# Side-chain requirements of a minibinder at a strand-rich site on CheW

A helix that docks against β-strands has to reconcile several kinds of chemistry. Exposed backbone groups need hydrogen-bond partners, aliphatic side chains need cover from water, and charged residues lie among both. The site considered here, on the chemotaxis coupling protein CheW from Sediminispirochaeta, presents all three to a 93-residue minibinder. All structures and effects on binding described here are computed, not measured.

Target sequence: MPIDNSSQYLTFSIDESVYAIPIASVREVLELQPITRLPGSDDSVLGIINVRGRSVPVSDVRVLFGLQPRKVSGDNVIIVLETISKSEMKTVGMLTDAVHEVLEISDSVIEEQPVMGDAAGENFIKGIGNQHDRFIVIVDIDRMFGET

Starting binder: RNRLLRRLEIWLYRAAEEAKRATTKKGKWIIYIDYQVMFHLAKELFEEEEDDEEIREEIKEFLELMMEFLKEDPDFKELYLEFKDEFEEILNQ

Co-folded model of the target and the binder:
């Protein structure tokens, strides 16, 4: 990993839990927009939105985390990301309950977690950061949106 | 011409346009986050492009434009003040 002792993250929440992703992956943050459902798509995919003339698929982070879906509301926030899957750059949207801040998190405060491999391969967690006496779950977005 | 820098320029103009129309605290907060991401991405790119004076100058121009937008909008003056010292340090390089 060619980084120094800290990195910049965007934090967001699902329910009471706070998560973080590197800002280098973030393309923009949007208020909820109308989502067009796509028949036959994966259960985690809510549909598509139009971002300046381009169709961007939006996934429900609750479904990706194995949680119960919740009805989408105007309070939701979409984070548009770039991710790499099979050596291809893809643009995807991630539906969250809220976004909070850009935060620098030192590698020294991130405790790596063992890969919690179950049969479903649901391990999207790189580690747990402790910042300002709060735990922040560091997420691997490439693993979340791709097969490795 | 750097693809990230072009994306940031488009994003900046969009965020400024949305800032003029934002009427809710949540809407303004989302734009605040957009500005923070853009600033820190531009700073990271500036640090990565040590040997490309043309790109570094273009990043300075982007940051100058962002700082003007922040300074002129009362809703974002605290963000202007937050970024001011780092911005001036970049300009002096």
């Amino acid at each position: 990993m060619p980084i120094d002792n800290s990195s910049q993250y965007l934090t967001f929440s699902i329910d009471e839990s706070v998560y973080a992703i590197p800002i280098a992956s973030v393309r923009e943050v949007l208020e909820l927009q109308p989502i067009t459902r796509l028949p036959g798509s994966d259960d985690s995919v809510l549909g598509i939105i139009n971002v300046r003339g381009r169709s961007v698929p939006v996934s429900d982070v609750r479904v990706l985390f194995g949680l119960q879906p919740r009805k989408v509301s105007g309070d939701n926030v979409i984070i548009v990301l770039e991710t790499i899957s099979k050596s291809e750059m893809k643009t995807v949207g991630m539906l969250t309950d809220a976004v909070h801040e850009v935060l620098e998190i030192s590698d020294s405060v991130i405790e790596e977690q063992p890969v919690m491999g179950d049969a479903a391969g649901e391990n999207f967690i790189k580690g747990i950061g402790n910042q300002h006496d709060r735990f922040i779950v560091i997420v691997d977005i490439d693993r979340m949106f791709g097969e490795t | 011409r750097n693809r990230l820098l072009r994306r940031l320029e488009i994003w900046l103009y969009r965020a400024a346009e949305e800032a003029k129309r934002a009427t809710t605290k949540k809407g303004k907060w989302i734009i605040y986050i957009d500005y923070q991401v853009m600033f820190h991405l531009a700073k990271e790119l500036f640090e990565e492009e040590e040997d490309d004076e043309e790109i570094r100058e273009e990043i300075k121009e982007f940051l100058e434009l962002m700082m003007e937008f922040l300074k002129e909008d009362p809703d974002f003056k605290e963000l202007y003040l937050e970024f001011k010292d780092e911005f001036e340090e970049i300009l002096n390089q």

Initially, the binder's first helix lies against target R27, E28 and R52. Its second helix extends from target D75, past V29 and V99 to V102, as far as I23 and Q8. Each step applies one or two swaps to the incumbent, the best design so far, and is judged against it. Swaps always refer to binder residues.

## 1. R14K

The R14K variant is predicted to bind more weakly than the incumbent. Binder R14, on the first helix, rests against target R52 despite their shared charge, whereas the lysine variant has no reliable docked arrangement. Flat guanidinium groups can stack on one another, which may explain why an amine of the same charge is a poor substitute. R14 stays.

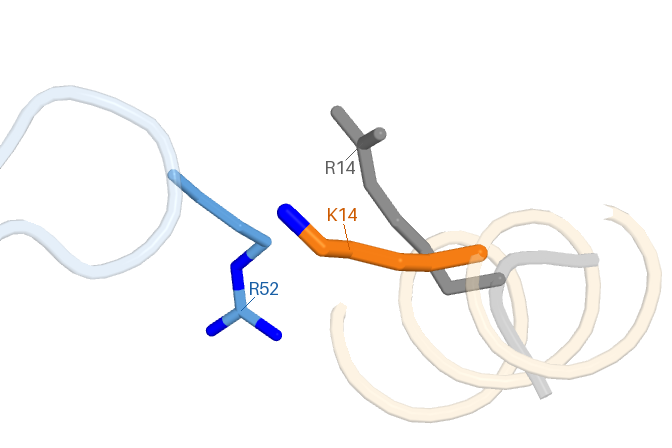
R14K beside target R52, with the old side chain in gray, the new one in orange and target residues in blue. Only one of the repeated predictions is pictured each time, with dashes for its possible hydrogen bonds; the description keeps to bonds found in a majority of the models.

## 2. K26A and I33L

The variant carrying K26A and I33L is expected to bind far worse. On the second helix, binder K26 lies against target D75 and hydrogen-bonds to its backbone, while binder I33 contacts target V99. Alanine lacks lysine's reach and leucine has a different shape from isoleucine, but without a trustworthy pose this step cannot apportion the loss. Neither swap is kept.

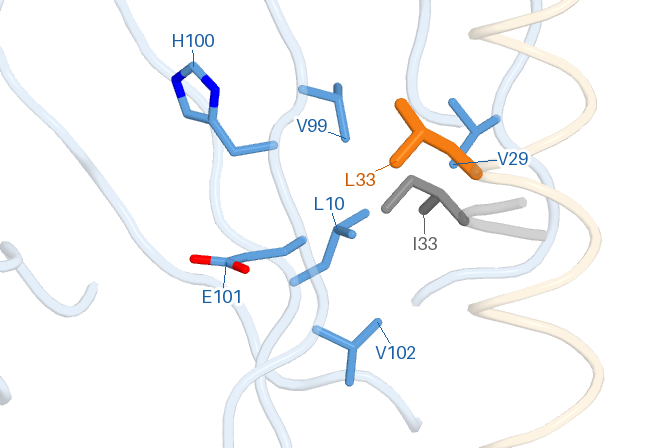
I33L among target L10, V29 and V99 to V102.

## 3. I33L

With I33L alone, predicted binding is greatly diminished. The complex again becomes uncertain, so this swap suffices for a large loss and the effect of K26A remains unknown. Leucine matches isoleucine in size but branches one carbon farther from the backbone. The surface at target V99 therefore seems to select for shape as well as hydrophobicity, and I33 remains.

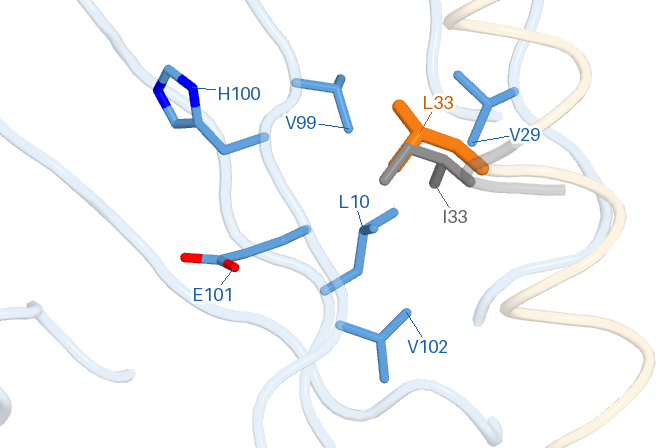
I33L on its own, near target V29, V99 and V102.

## 4. W29R and E44M

Grafting W29R and E44M onto the incumbent improves its modelled grip. Binder W29 leans on target H100 and hydrogen-bonds to the backbone of target V99, while R29 bonds to the backbone of H100 instead. Farther along the second helix, E44 only grazes target Q8 and I23, but M44 settles against I23, plausibly a better neighbour for a nonpolar chain than for a carboxylate.

Elsewhere, binder R7 gains a hydrogen bond to the backbone of target V26, and binder V37 loses touch with target I23. The two swaps cannot be credited separately, and both pass into the new incumbent.

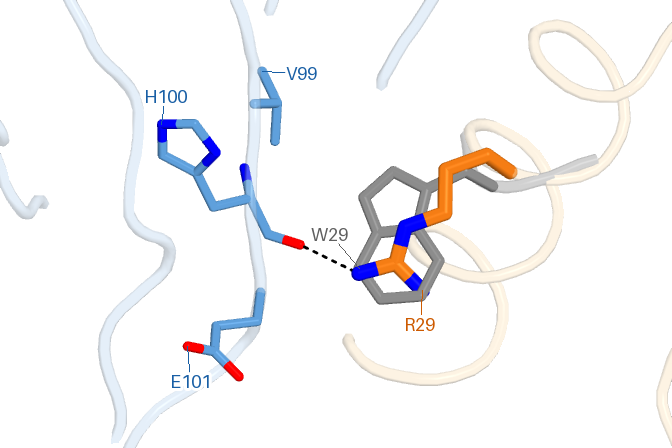
W29R alongside target V99, H100 and E101.

## 5. G27S and V37I

In silico, G27S with V37I should raise the predicted affinity. Binder G27 scarcely reaches target E31, whereas serine supplies a hydroxyl and forms a hydrogen bond with it. Binder V37 contacts target V26, and the slightly longer I37 meets target L10 and I23 instead. Binder L41 also picks up target A24. The polar bond, the added hydrophobic contact or both could account for the gain, and the pair is carried forward.

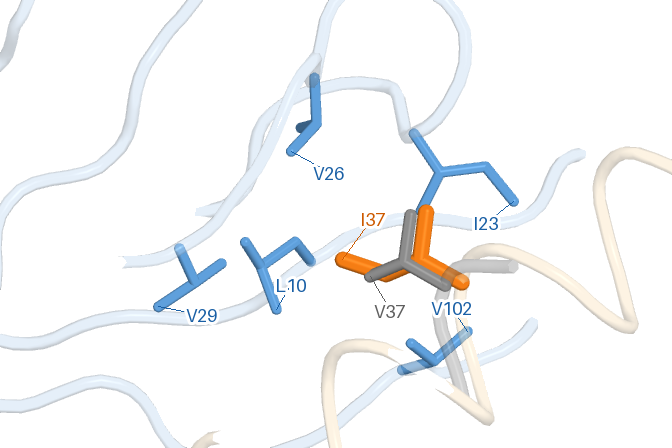
V37I among target L10, I23, V26, V29 and V102.

## 6. I37F

For I37F, the prediction is much weaker binding. Binder I37 fits against target L10 and I23, but no dependable pose emerges with phenylalanine. A rigid aromatic ring is probably the wrong size or shape for this aliphatic patch. The incumbent stands.

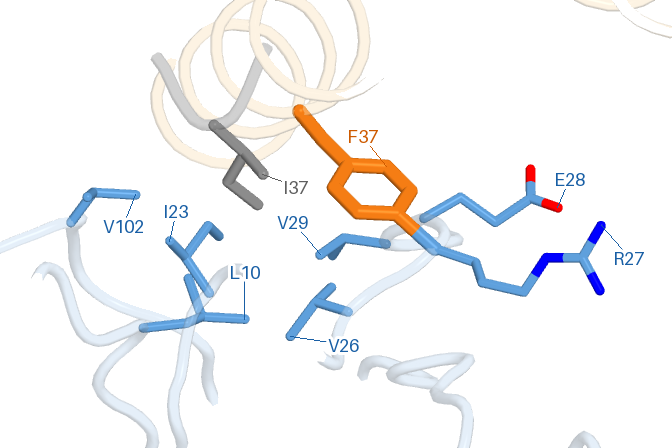
I37F with target L10, I23, V26 to V29 and V102.

## 7. I37M and K43H

The variant with I37M and K43H is predicted to bind far more weakly. Binder M37 keeps target I23 but exchanges L10 for V26, while binder position 43 makes no lasting target contact as either residue. The bond from binder S27 to target E31 disappears, as does the contact of binder M44 with target I23. A flexible, unbranched methionine may seat the helix differently, although an indirect effect of K43H cannot be excluded. Both are discarded.

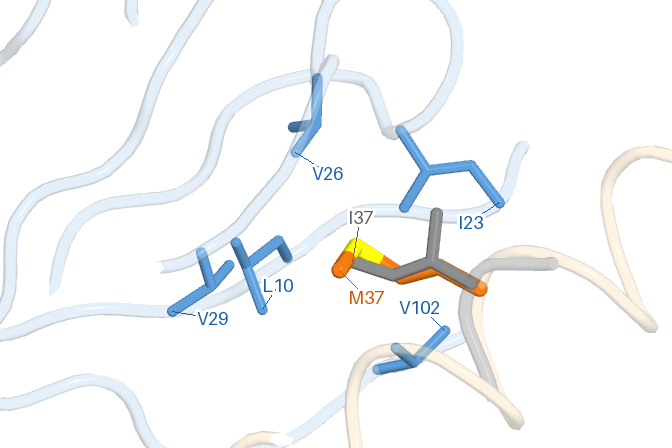
I37M near target L10, I23 and V26.

## 8. D34I

The D34I variant is expected to bind much worse. Binder D34, in the second helix, hydrogen-bonds to the backbone of target V29, and the isoleucine variant cannot be placed with confidence. A hydrocarbon side chain would cover that backbone without satisfying it, which is a likely source of the penalty. The swap is rejected.

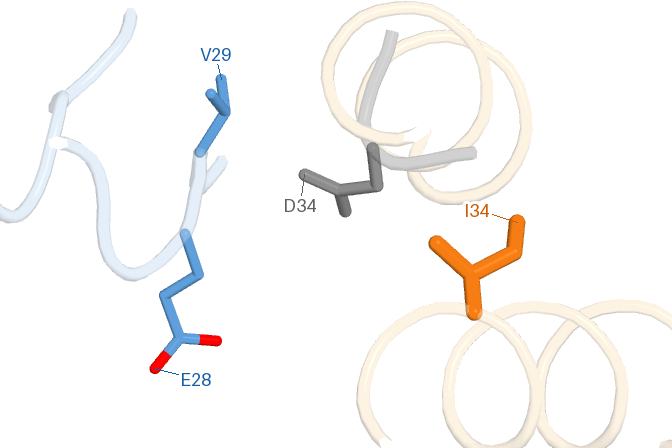
D34I near target E28 and V29, with the variant laid onto the earlier design's pose.

## 9. Q36I

With Q36I, computed binding is sharply diminished. Binder Q36 lies against target V102 and so does I36, so the contacts do not explain the result. A polar amide may suit this position better than a branched hydrocarbon, even beside a valine. Q36 is retained.

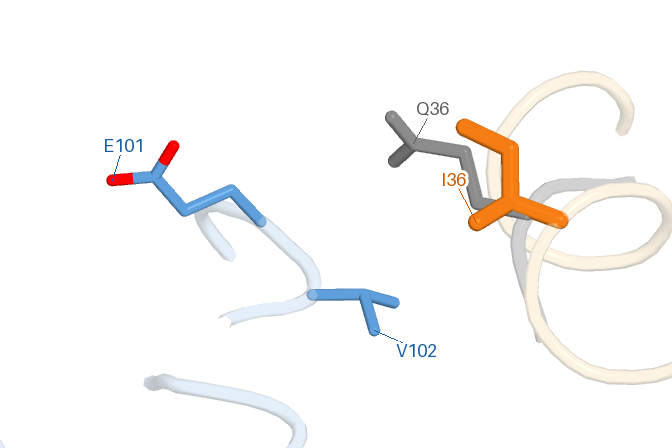
Q36I beside target E101 and V102.

## 10. D34N

Introducing D34N greatly tightens the predicted grip. Binder N34 preserves the aspartate's hydrogen bond to the backbone of target V29 and also nestles against that residue. Asparagine is similar in size but neutral, and it can donate as well as accept hydrogen bonds. It may therefore be easier to bury against the strand, particularly with the acidic target E28 nearby.

Binder I30 gains target L30, binder L41 gives up target A24, and binder E18 comes close to the like-charged target E28. This variant becomes the incumbent.

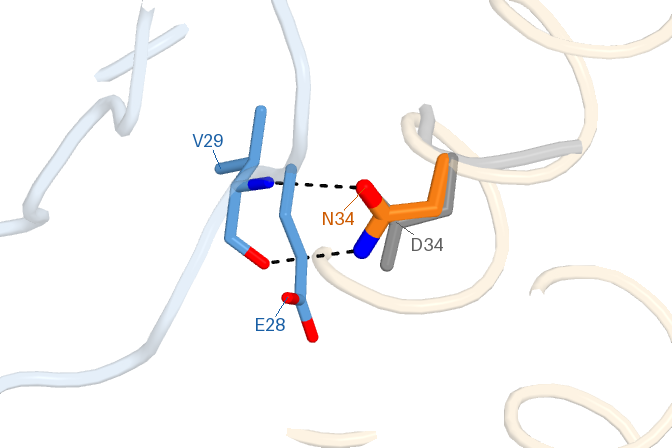
D34N beside target E28 and V29.

## 11. R7F

By computation, R7F should lower affinity. Binder R7, on the first helix, lies along target R27 and hydrogen-bonds to the backbone of target V26. Phenylalanine keeps the R27 contact and removes the like-charge pairing, but it cannot make the bond, which apparently matters more. Several second-helix contacts also shift, and binder K26 loses its bond to the backbone of target N76. R7 stays.

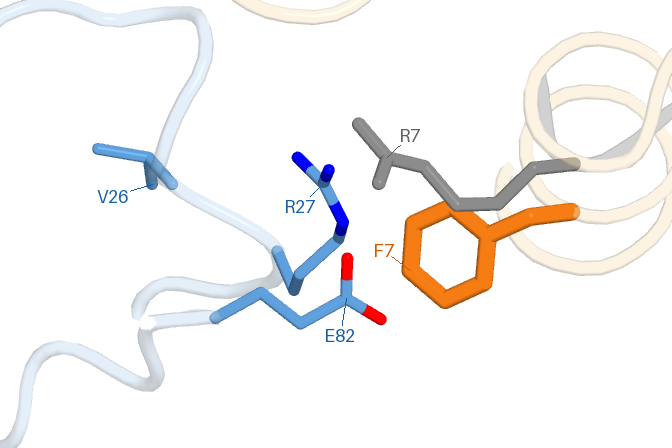
R7F with target V26, R27 and E82.

## 12. I37P

For I37P, the expectation is far weaker binding. Binder I37 contacts target L10 in the current incumbent, whereas proline touches target V102 instead. Proline lacks a backbone NH and may distort the second helix, consistent with binder K26 losing its bond to the backbone of target D75. New contacts from binder R7 and W11 evidently do not compensate, and the swap is dropped.

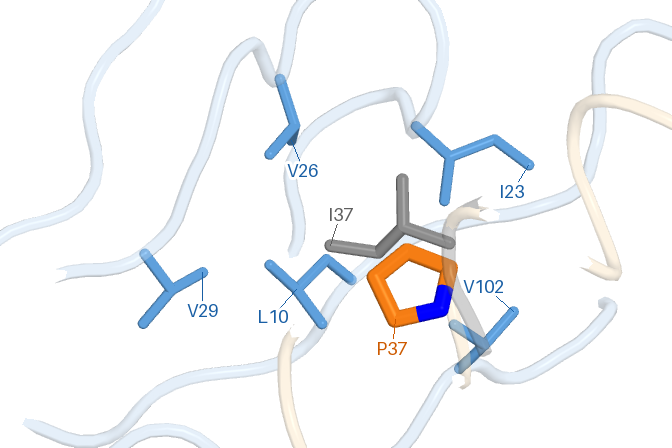
I37P among target L10, I23, V26, V29 and V102.

## 13. Q36P and I37M

The variant combining Q36P and I37M shows much weaker modelled binding. Binder P36 still touches target V102, and M37 extends from target L10 to I23, V26 and V29. However, binder H40 loses target V102, and binder K26 loses its bond to target N76. Helix strain from proline or a poor methionine fit could be responsible, and wider hydrophobic contact does not rescue the design. Neither swap is adopted.

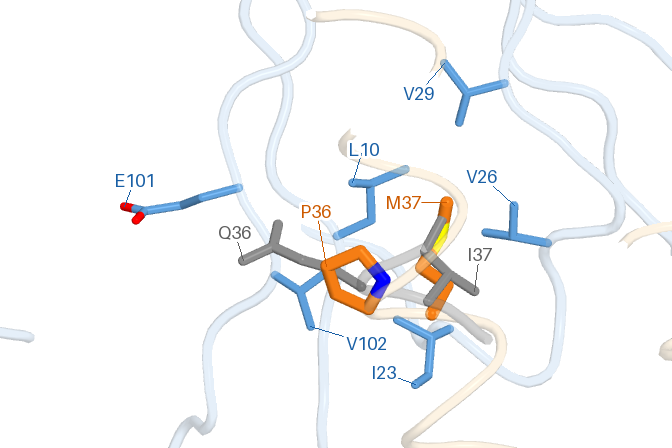
Q36P and I37M with target L10, I23, V26, V29, E101 and V102.

## 14. R7I and K26S

The variant with R7I and K26S is expected to bind worse. Binder I7 stays against target R27 but forfeits the bond to the backbone of target V26. Binder K26 hydrogen-bonds to the backbone of the target loop at G74, D75 and N76, whereas the short serine makes no persistent contact. Either loss could explain the decline, which occurs despite a new salt bridge between binder R3 and target E82. The incumbent is unchanged.

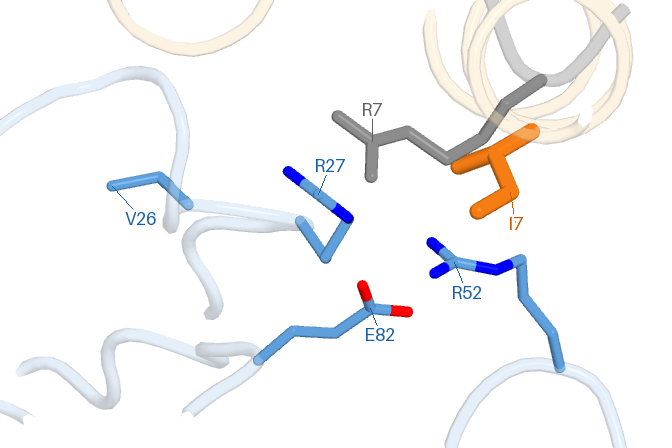
R7I near target V26, R27, R52 and E82.

## 15. Q36N

With Q36N, predicted binding is essentially preserved. The shorter amide still meets target V102, binder M44 gains target Q8, and binder E18 is no longer close to target E28. Set beside Q36I, this suggests that polarity matters more than exact length here. With no clear gain, Q36 stays.

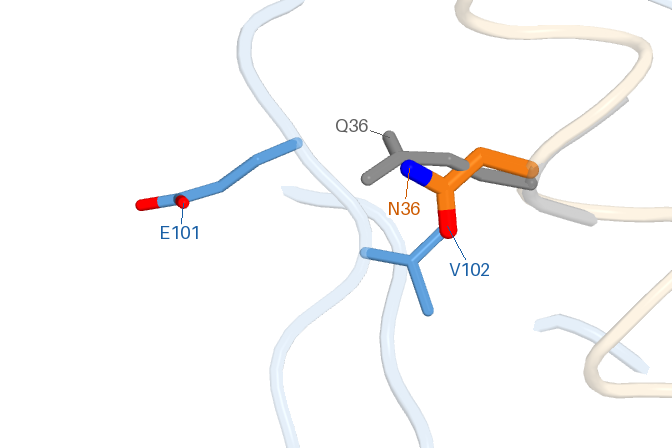
Q36N beside target E101 and V102.

## The resulting design and what the site favors

The best design is the incumbent from step 10, carrying G27S, W29R, D34N, V37I and E44M. It is predicted to bind far better than the start, with a confidently modelled interface.

Final binder: RNRLLRRLEIWLYRAAEEAKRATTKKSKRIIYINYQIMFHLAKMLFEEEEDDEEIREEIKEFLELMMEFLKEDPDFKELYLEFKDEFEEILNQ

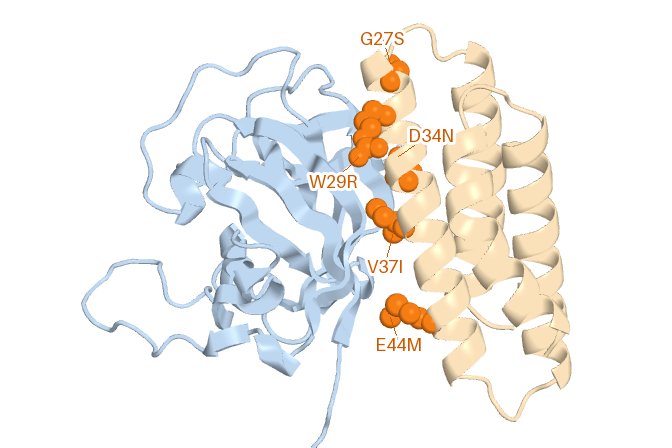
The final complex, with the target in pale blue, the binder in pale orange and side chains that differ from the start as orange spheres.

The predictions favor a binder that meets the target's exposed backbone with polar side chains. The clearest case is a small neutral amide at binder position 34, facing target V29. Binder R7 serves the backbone of target V26, and binder K26 and R29 serve the G74 to N76 loop and H100, though neither of the last two is tested alone. Arginine is preferred to lysine at binder position 14, and either amide suits position 36.

The hydrophobic core favors compact, β-branched residues, with binder I33 against target V99 and binder I37 against target L10. Binder S27 at target E31 and binder M44 at target I23 belong to improvements, but only as members of pairs. The predictions argue against leucine at binder position 33, a ring or proline at 37, and hydrophobic replacements at 7, 34 and 36. Methionine at 37 is also suspect, although it appears only alongside other swaps.